Tuning a minibinder against a flavobacterial NlpE domain protein

The starting design is a 63-residue minibinder that lays a loop rich in proline and tyrosine across its target, an NlpE N-terminal domain-containing protein from Flavobacteriia, and sets two helices against the target's loops.

Target sequence: MKNQILMLAVAGFVLFSCETKKEESVINPDEKQVVDEHNAKNSLDILGTYKGILPCADCEGIETEITLSKDETYTKKMKYLGKDEKVFEEMGDYTWKEDGNTLVLENINSDIVEYFVSENSLTQLDMEGNKITGDLSGKYILNK

Starting binder: QPPYPYYPYPTKNGVNLSEFRYIASRYREEGLTLEEAERLAREKFKFPELAEAFIEWLRRELQ

Predicted complex (target, then binder):
């Protein structure tokens, strides 16, 4: 009586064969696919070089270039236009925030800058990781 | 090294307060009055939005 002793075979099996609808709650594959995070991490090719000119109070702008690499490192180059001809360079690692849309760039001095990721752009976030608002909000975008 | 003590670390309104403090200290060393500092910022800042933010911030720091 194979099916009737299914309970005994349970020593490691029963949970599954109870085709009760509740088992479904086990690890419902359906739940995992629902509301899938359609986000930049899963959808976009972020590698490459992003450029923009960021606000500077007493210079003509900060010509900024960020290169994201496959090994999860970045380089950032900055030139203070009209102030200094030197190109300043830093490098470090990038990681994703849990939302899959925000990159955290950390340099070797543990300074952190966060960026929201779009199809062909990085948008610098404020010191607390929030979107910048007001009249300057549109000036923190770097484009591929 | 960059010409400023900090990289761009914008606040919620897109300003770098360390940059503002640096500029204000320079204006103070030159002996500018508040009115002169405001006029100079409007003249020198490439980004008008930053000039107005600096002036607003400078006014608050004096209260």
């Amino acid at each position: 009586m194979k099916n009737q002793i299914l309970m005994l075979a349970v020593a490691g099996f029963v949970l599954f064969s109870c085709e009760t609808k509740k088992e479904e709650s086990v690890i419902n594959p359906d739940e995992k696919q629902v509301v899938d995070e359609h986000n930049a991490k899963n959808s976009l090719d972020i590698l490459g070089t992003y450029k923009g000119i960021l606000p500077c109070a007493d210079c003509e702008g900060i010509e900024t270039e960020i290169t994201l690499s496959k090994d999860e490192t970045y380089t950032k180059k900055m030139k203070y236009l009209g102030k200094d001809e030197k190109v300043f360079e830093e490098m470090g690692d990038y990681t994703w925030k849990e939302d899959g849309n925000t990159l955290v760039l950390e340099n070797i001095n543990s300074d952190i800058v966060e960026y929201f990721v779009s199809e062909n752009s990085l948008t610098q976030l404020d010191m607390e990781g929030n979107k910048i608002t007001g009249d300057l909000s549109g000036k923190y975008i770097l484009n591929k | 090294q960059p010409p400023y003590p900090y990289y761009p670390y914008p606040t919620k309104n897109g300003v770098n307060l360390s940059e503002f403090r640096y500029i204000a200290s320079r204006y103070r060393e030159e002996g500018l009055t508040l009115e002169e500092a405001e006029r100079l910022a409007r003249e020198k800042f490439k980004f008008p939005e930053l000039a107005e933010a600096f002036i607003e911030w400078l006014r608050r720091e004096l209260q």

The structures here are modeled, so read every effect on binding as a prediction rather than a measurement.

The binder's opening loop crosses the target's strands, then hydrogen-bonds to the backbone of target Met127 and Thr133. The binder's first and third helices, with the loop holding Phe45 to Phe47, gather around the target's Pro55 to Gly61 stretch. This design is the initial running best.

The first mutant combines P3A and E19D, and computed binding goes down sharply. Binder Pro3 had rested against target Tyr80 and Phe88, while Glu19, in the first helix, lay against target Cys56 and Ala57 and hydrogen-bonded to the Ala57 backbone. The mutant has no reliable placement. Aspartate may be too short for that bond, though the lost proline could also matter.

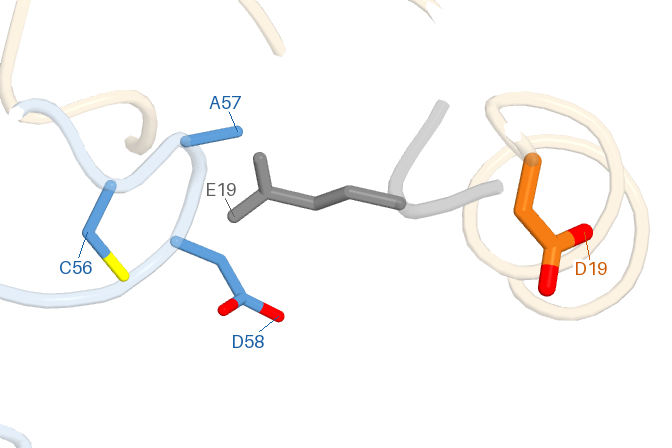
E19D is overlaid on the earlier pose, with the old side chain gray, the new one orange, and target Cys56, Ala57 and Asp58 blue. Each close-up shows one of several predicted models, with close polar atoms joined by dashes; the text goes by what most predictions agree on, which may be fewer bonds.

With E19W and L50W, predicted affinity falls steeply. Binder Leu50, in the third helix, had fitted among target Pro55, Cys56, Ala57 and Leu136. Tryptophan could crowd that spot, and at position 19 it removes the carboxylate that accepts a hydrogen bond. No dependable pose emerges to check either idea.

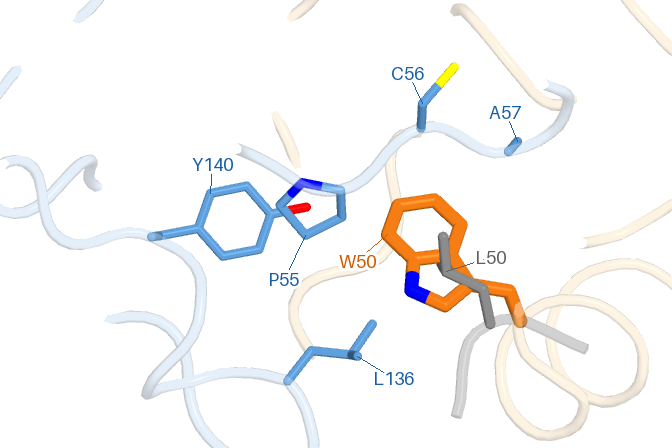
L50W is shown with target Pro55, Cys56, Ala57 and Leu136.

The P10K and F45A mutant scores far below the running best. Binder Pro10 had nestled against target Ile132 and Tyr140 while pairing its backbone with Met127, and binder Phe45 had covered target Ala57. Both loop positions give up a nonpolar ring, which may be why the binder's placement becomes uncertain.

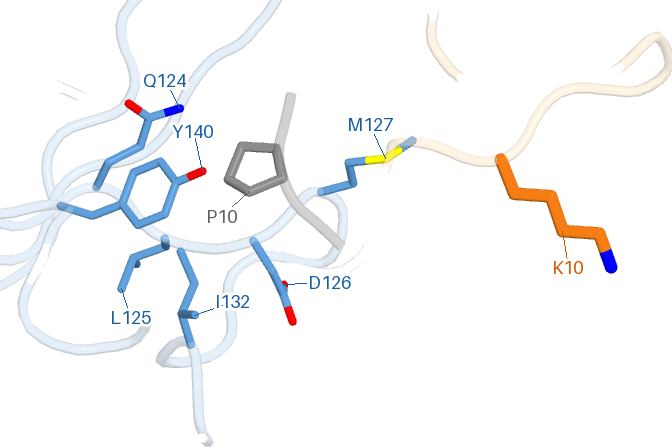
P10K is overlaid on the earlier pose near target Met127, Ile132 and Tyr140.

Pairing T11P with F20E gives a design predicted to bind much more weakly. Binder Thr11 had only grazed target Asp126, Met127 and Ile132, while Phe20 leaned from the first helix onto target Ala57. The new pose is unreliable. Proline might bend the loop, and glutamate is a poor partner for alanine's methyl group.

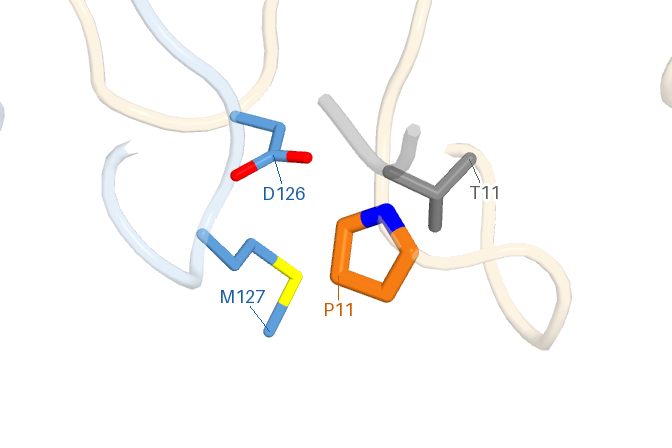
T11P is laid onto the earlier pose beside target Asp126 and Met127.

Next come F47L and L50F, and computed binding goes down. Binder Leu47 keeps the old ring's contacts with target Pro55 and Lys139 but misses Gly61, while Phe50 meets the same residues as leucine did. Binder Tyr7 gains a hydrogen bond to target Lys76, and binder Ile23 leaves target Ala57. Both replacements are hydrophobic, so shape seems to matter too.

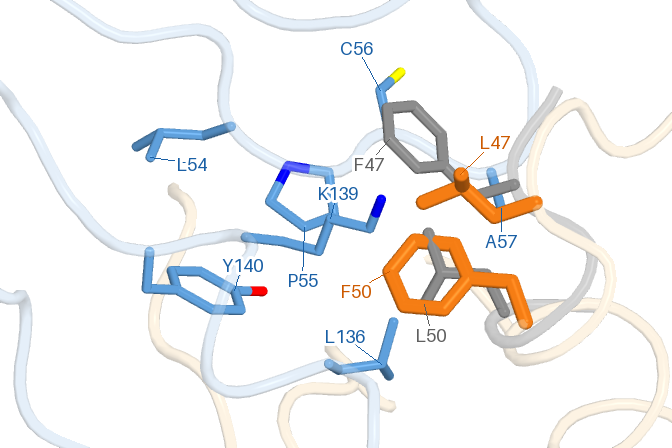
L50F and F47L appear with target Pro55, Ala57, Leu136 and Lys139.

Predicted affinity falls with F20T and F47Y. The small Thr20 loses phenylalanine's hold on target Ala57, and Tyr47 retains target Pro55 and Lys139 but not Gly61. Binder Lys12 adds a hydrogen bond to target Thr133, and binder Lys46 forms a salt bridge with target Glu60. These polar gains apparently do not repay the lost packing.

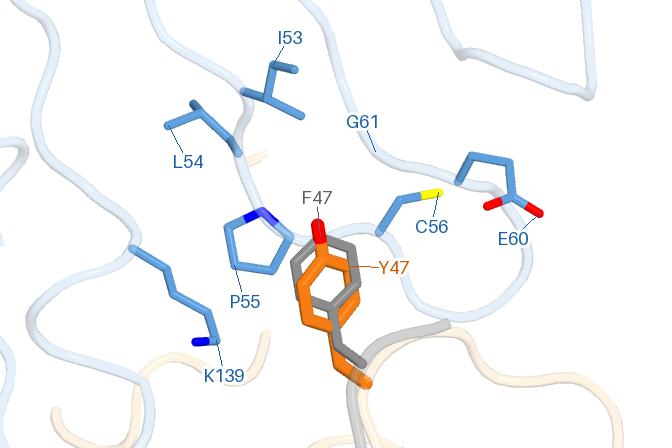
F47Y is shown among target Pro55, Glu60, Gly61 and Lys139.

E19G with F47D scores far below the running best. Glycine removes the side chain that bonded to the backbone of target Ala57, and aspartate puts a short, charged group where a ring had covered target Pro55 and Gly61. Either could explain why no convincing complex forms in the model.

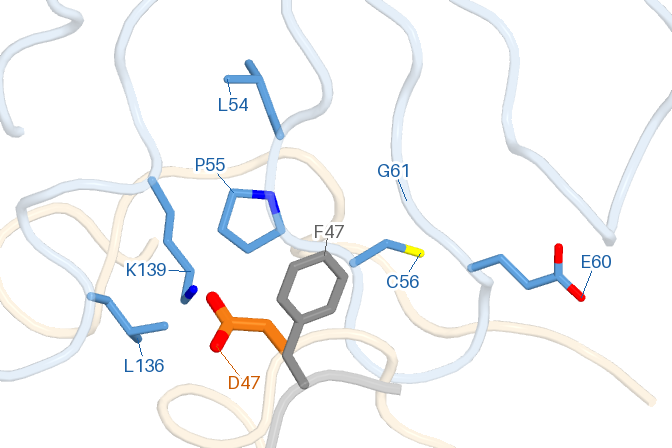
F47D is overlaid on the earlier pose with target Pro55, Gly61 and Lys139.

When N16P accompanies F47Y, computed binding drops a long way. Binder Asn16, in the loop before the first helix, had no lasting target contact, yet the pose becomes uncertain. Since Tyr47 could still sit against target Pro55 and Lys139 in an earlier mutant, suspicion falls on proline distorting the backbone, though it is not tested alone.

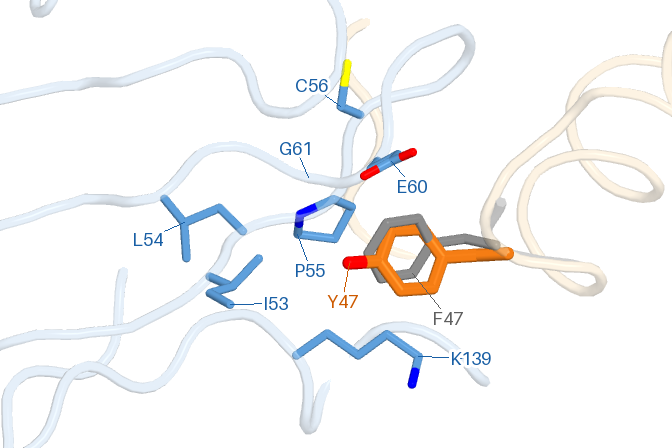
F47Y is laid onto the earlier pose near target Pro55, Glu60 and Lys139.

The E19K and E49K mutant is predicted to bind far more weakly. Binder Glu49, in the third helix, had touched target Asp135 and Leu136 and formed a salt bridge with Lys139. Lysine there would face a like charge, and Lys19 cannot accept glutamate's hydrogen bond from target Ala57. Both explanations are inferences, as the mutant cannot be placed reliably.

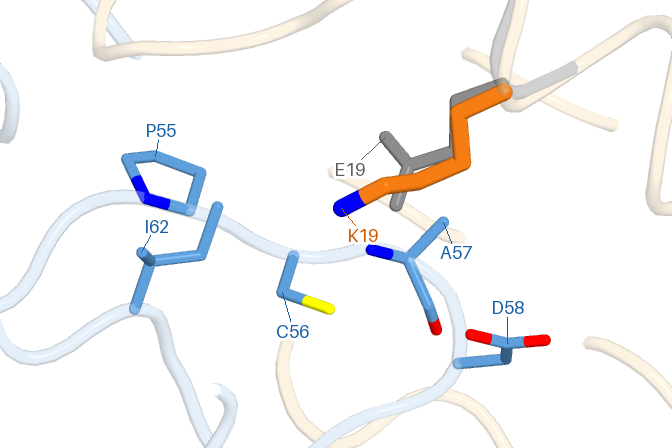
E19K is overlaid on the earlier pose beside target Cys56, Ala57 and Asp58.

With Y9F and F20V, predicted affinity falls sharply. Binder Tyr9 had lain against target Val113 and Met127, and binder Phe20 against target Ala57. One mutation removes only a hydroxyl, while the other trades a ring for a short, branched side chain less suited to helices. With no trustworthy pose, their contributions remain unclear.

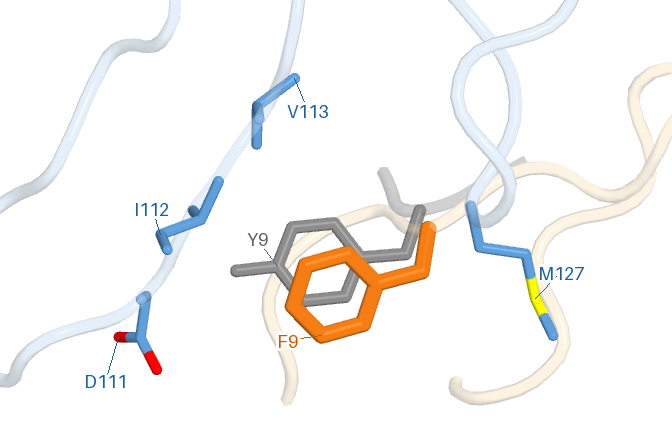
Y9F appears with target Ile112, Val113 and Met127.

G14N and F45Q together send computed binding far down. In the binder's opening loop, the Gly14 backbone had hydrogen-bonded to target Tyr140, possibly using a conformation that is easiest for glycine. Gln45 offers target Ala57 a polar amide in place of a ring. The model finds no clear seat for this mutant.

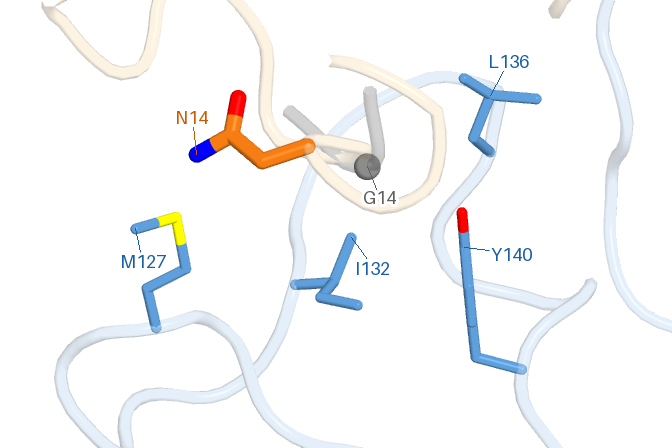
G14N is laid onto the earlier pose near target Ile132, Leu136 and Tyr140.

The mutant with Y9V and K46L scores below the running best. Binder Val9 keeps target Met127 but exchanges Val113 for Asp126, a less natural partner for a nonpolar side chain. Leu46 touches target Glu60, as lysine did. Binder Lys12 gains a hydrogen bond to target Thr133, but binder Phe47 slips off target Gly61.

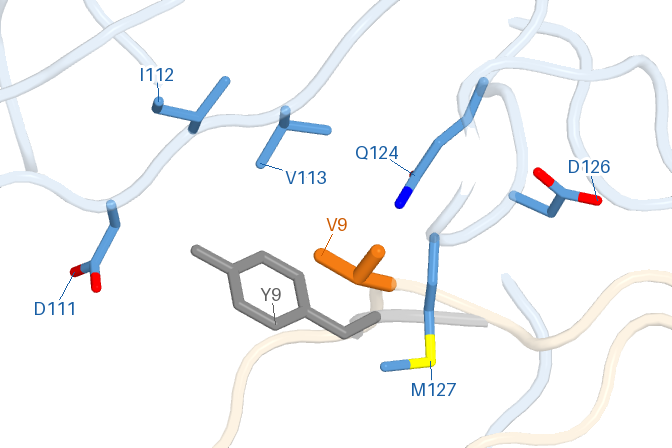
Y9V is shown with target Val113, Asp126 and Met127.

For Y7I plus E49L, predicted affinity falls by a wide margin. Binder Tyr7, in the opening loop, had rested on target Glu90, and binder Glu49 had paired with target Lys139. The replacement side chains can form neither hydrogen bonds nor salt bridges, which may help explain the unresolved pose.

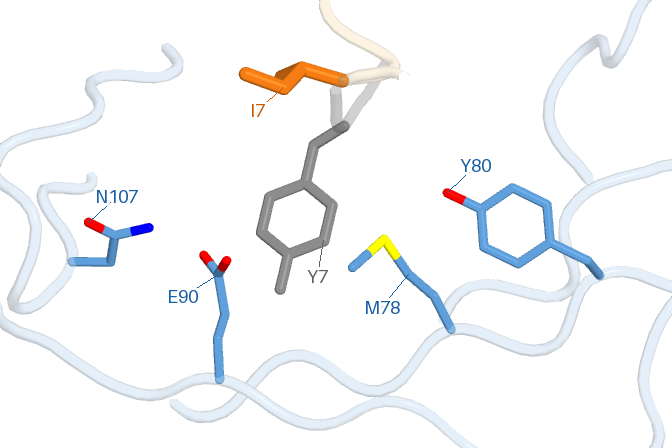
Y7I is overlaid on the earlier pose with target Met78, Tyr80 and Glu90.

Combining K12P and L50H yields a binder predicted to bind more weakly. It adopts a different pose, in which Pro12 has no stable contact and His50 only brushes target Leu136, leaving Pro55, Cys56 and Ala57. Proline lacks a backbone amide hydrogen and may disrupt the pairing Lys12 made with target Thr133, while histidine is rather polar for leucine's old site.

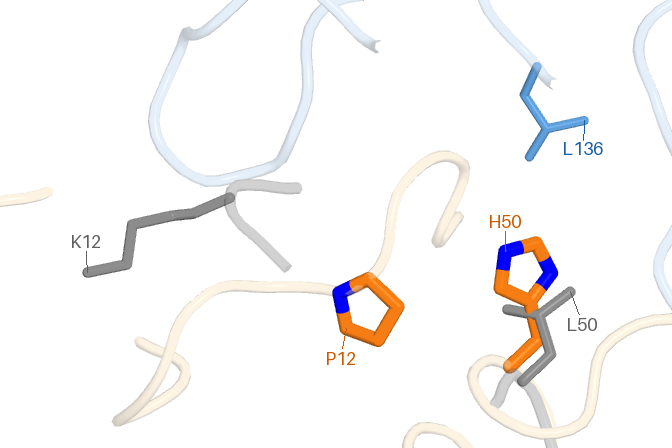
L50H and K12P appear with target Leu136, with the old binder laid onto the new pose.

With S18A and K46P, computed binding goes up. Binder Pro46 touches target Cys59 as well as the Glu60 that lysine reached. Binder Phe47 now meets target Glu60 too, and the binder's Tyr6 backbone hydrogen-bonds to target Tyr80. Position 18 has no persistent contact before or after. Alanine may steady the first helix and proline may stiffen its loop, but neither is isolated. Both carry forward in the new running best.

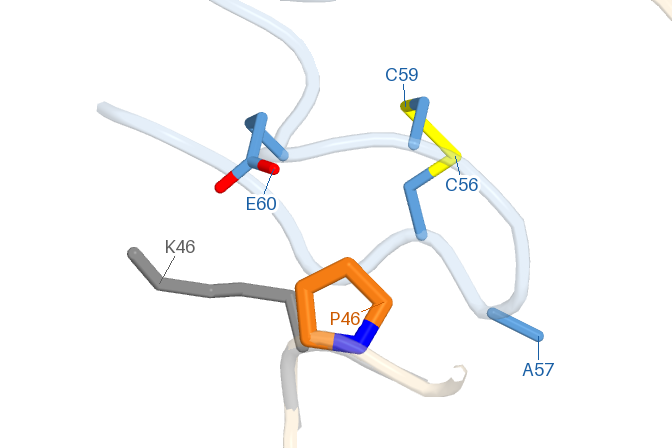
K46P is shown beside target Ala57, Cys59 and Glu60.

On that background, E19D with P46A scores far below the running best. Alanine removes the ring that met target Cys59 and Glu60. Aspartate shortens the reach toward the backbone of target Ala57 while keeping a negative charge, which in Glu19 sat close to target Asp58. As with the earlier E19D mutant, the placement is unreliable.

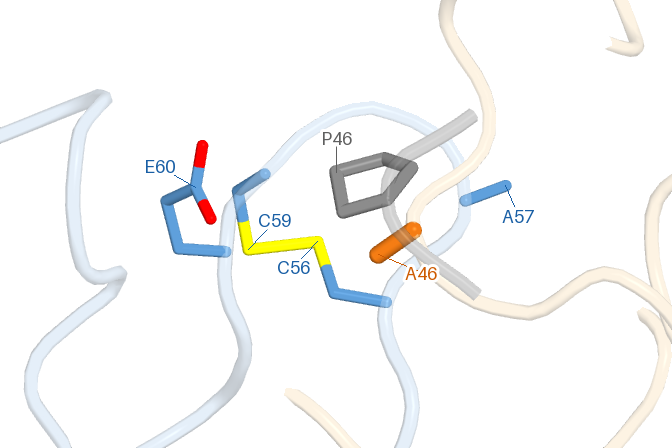
P46A is overlaid on the earlier pose near target Cys59 and Glu60.

Q1Y and K12I make predicted affinity fall steeply. At the binder's tip, Gln1 had skimmed target Phe88, and Tyr1 finds no lasting partner. Ile12 loses lysine's hydrogen bonds to target Thr133, and binder Pro10 comes away from target Tyr140. Isoleucine can make backbone bonds in principle, so its branched side chain may be reshaping the loop.

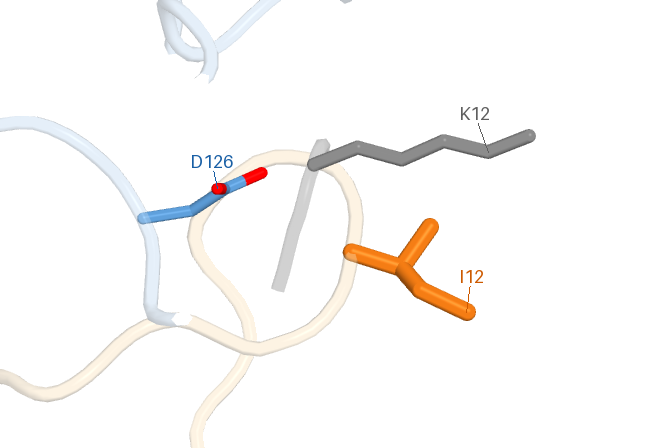
K12I appears with target Asp126.

The Q1H and L50V mutant is predicted to bind more tightly. His1 gives up the faint touch on target Phe88, and Val50 keeps target Ala57 and Leu136 while releasing Pro55 and Cys56. Binder Glu19 gains a hydrogen bond to the backbone of target Asp58, and binder Pro8 and Phe20 regain their starting contacts with target Ile62 and Ala57, respectively. The smaller valine may let its neighbors settle closer, although His1 could contribute. Both mutations are kept.

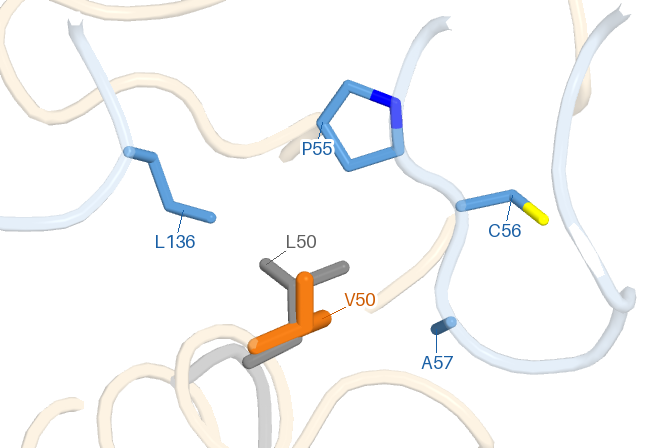
L50V is shown with target Pro55, Cys56, Ala57 and Leu136.

The best design overall carries Q1H, S18A, K46P and L50V. Its predicted affinity is far above that of the start, and its interface is modeled with confidence.

Final binder: HPPYPYYPYPTKNGVNLAEFRYIASRYREEGLTLEEAERLAREKFPFPEVAEAFIEWLRRELQ

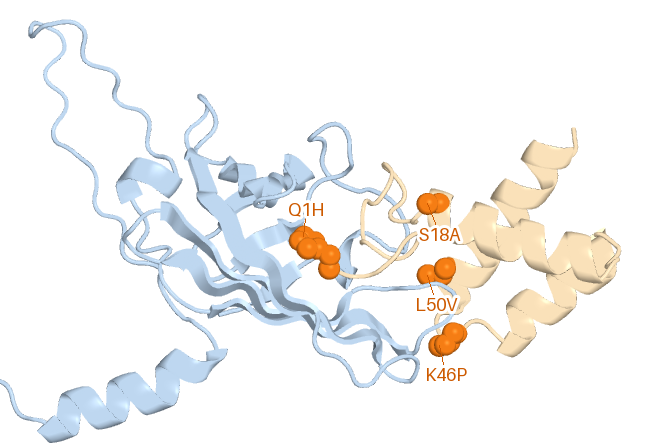
The whole final complex shows the target in pale blue and the binder in pale orange, with side chains that differ from the start as orange spheres.

Because every mutation came with a partner, the lessons for single positions are tentative. The predictions favor an opening loop that keeps its shape and its rings. Binder Tyr7 hydrogen-bonds to target Lys76 and Glu90, and binder Pro8, Tyr9 and Pro10 cover nonpolar target residues including Ile62, Val113 and Ile132. The backbones of binder Pro10, Lys12 and Gly14 bond to target Met127, Thr133 and Tyr140. Mutants with new prolines at binder positions 11, 12 or 16 all fare worse.

Around target Ala57, the predictions favor a binder with glutamate at 19 to reach the target backbone, phenylalanines at 20, 45 and 47 for broad nonpolar contact, proline at 46 and a compact hydrophobic residue such as valine at 50. Glutamate at 49 supplies the charge partner for target Lys139. They argue against shortening Glu19, removing or reversing either glutamate's charge, trading those phenylalanines for small or polar residues, and putting a bulky ring at position 50.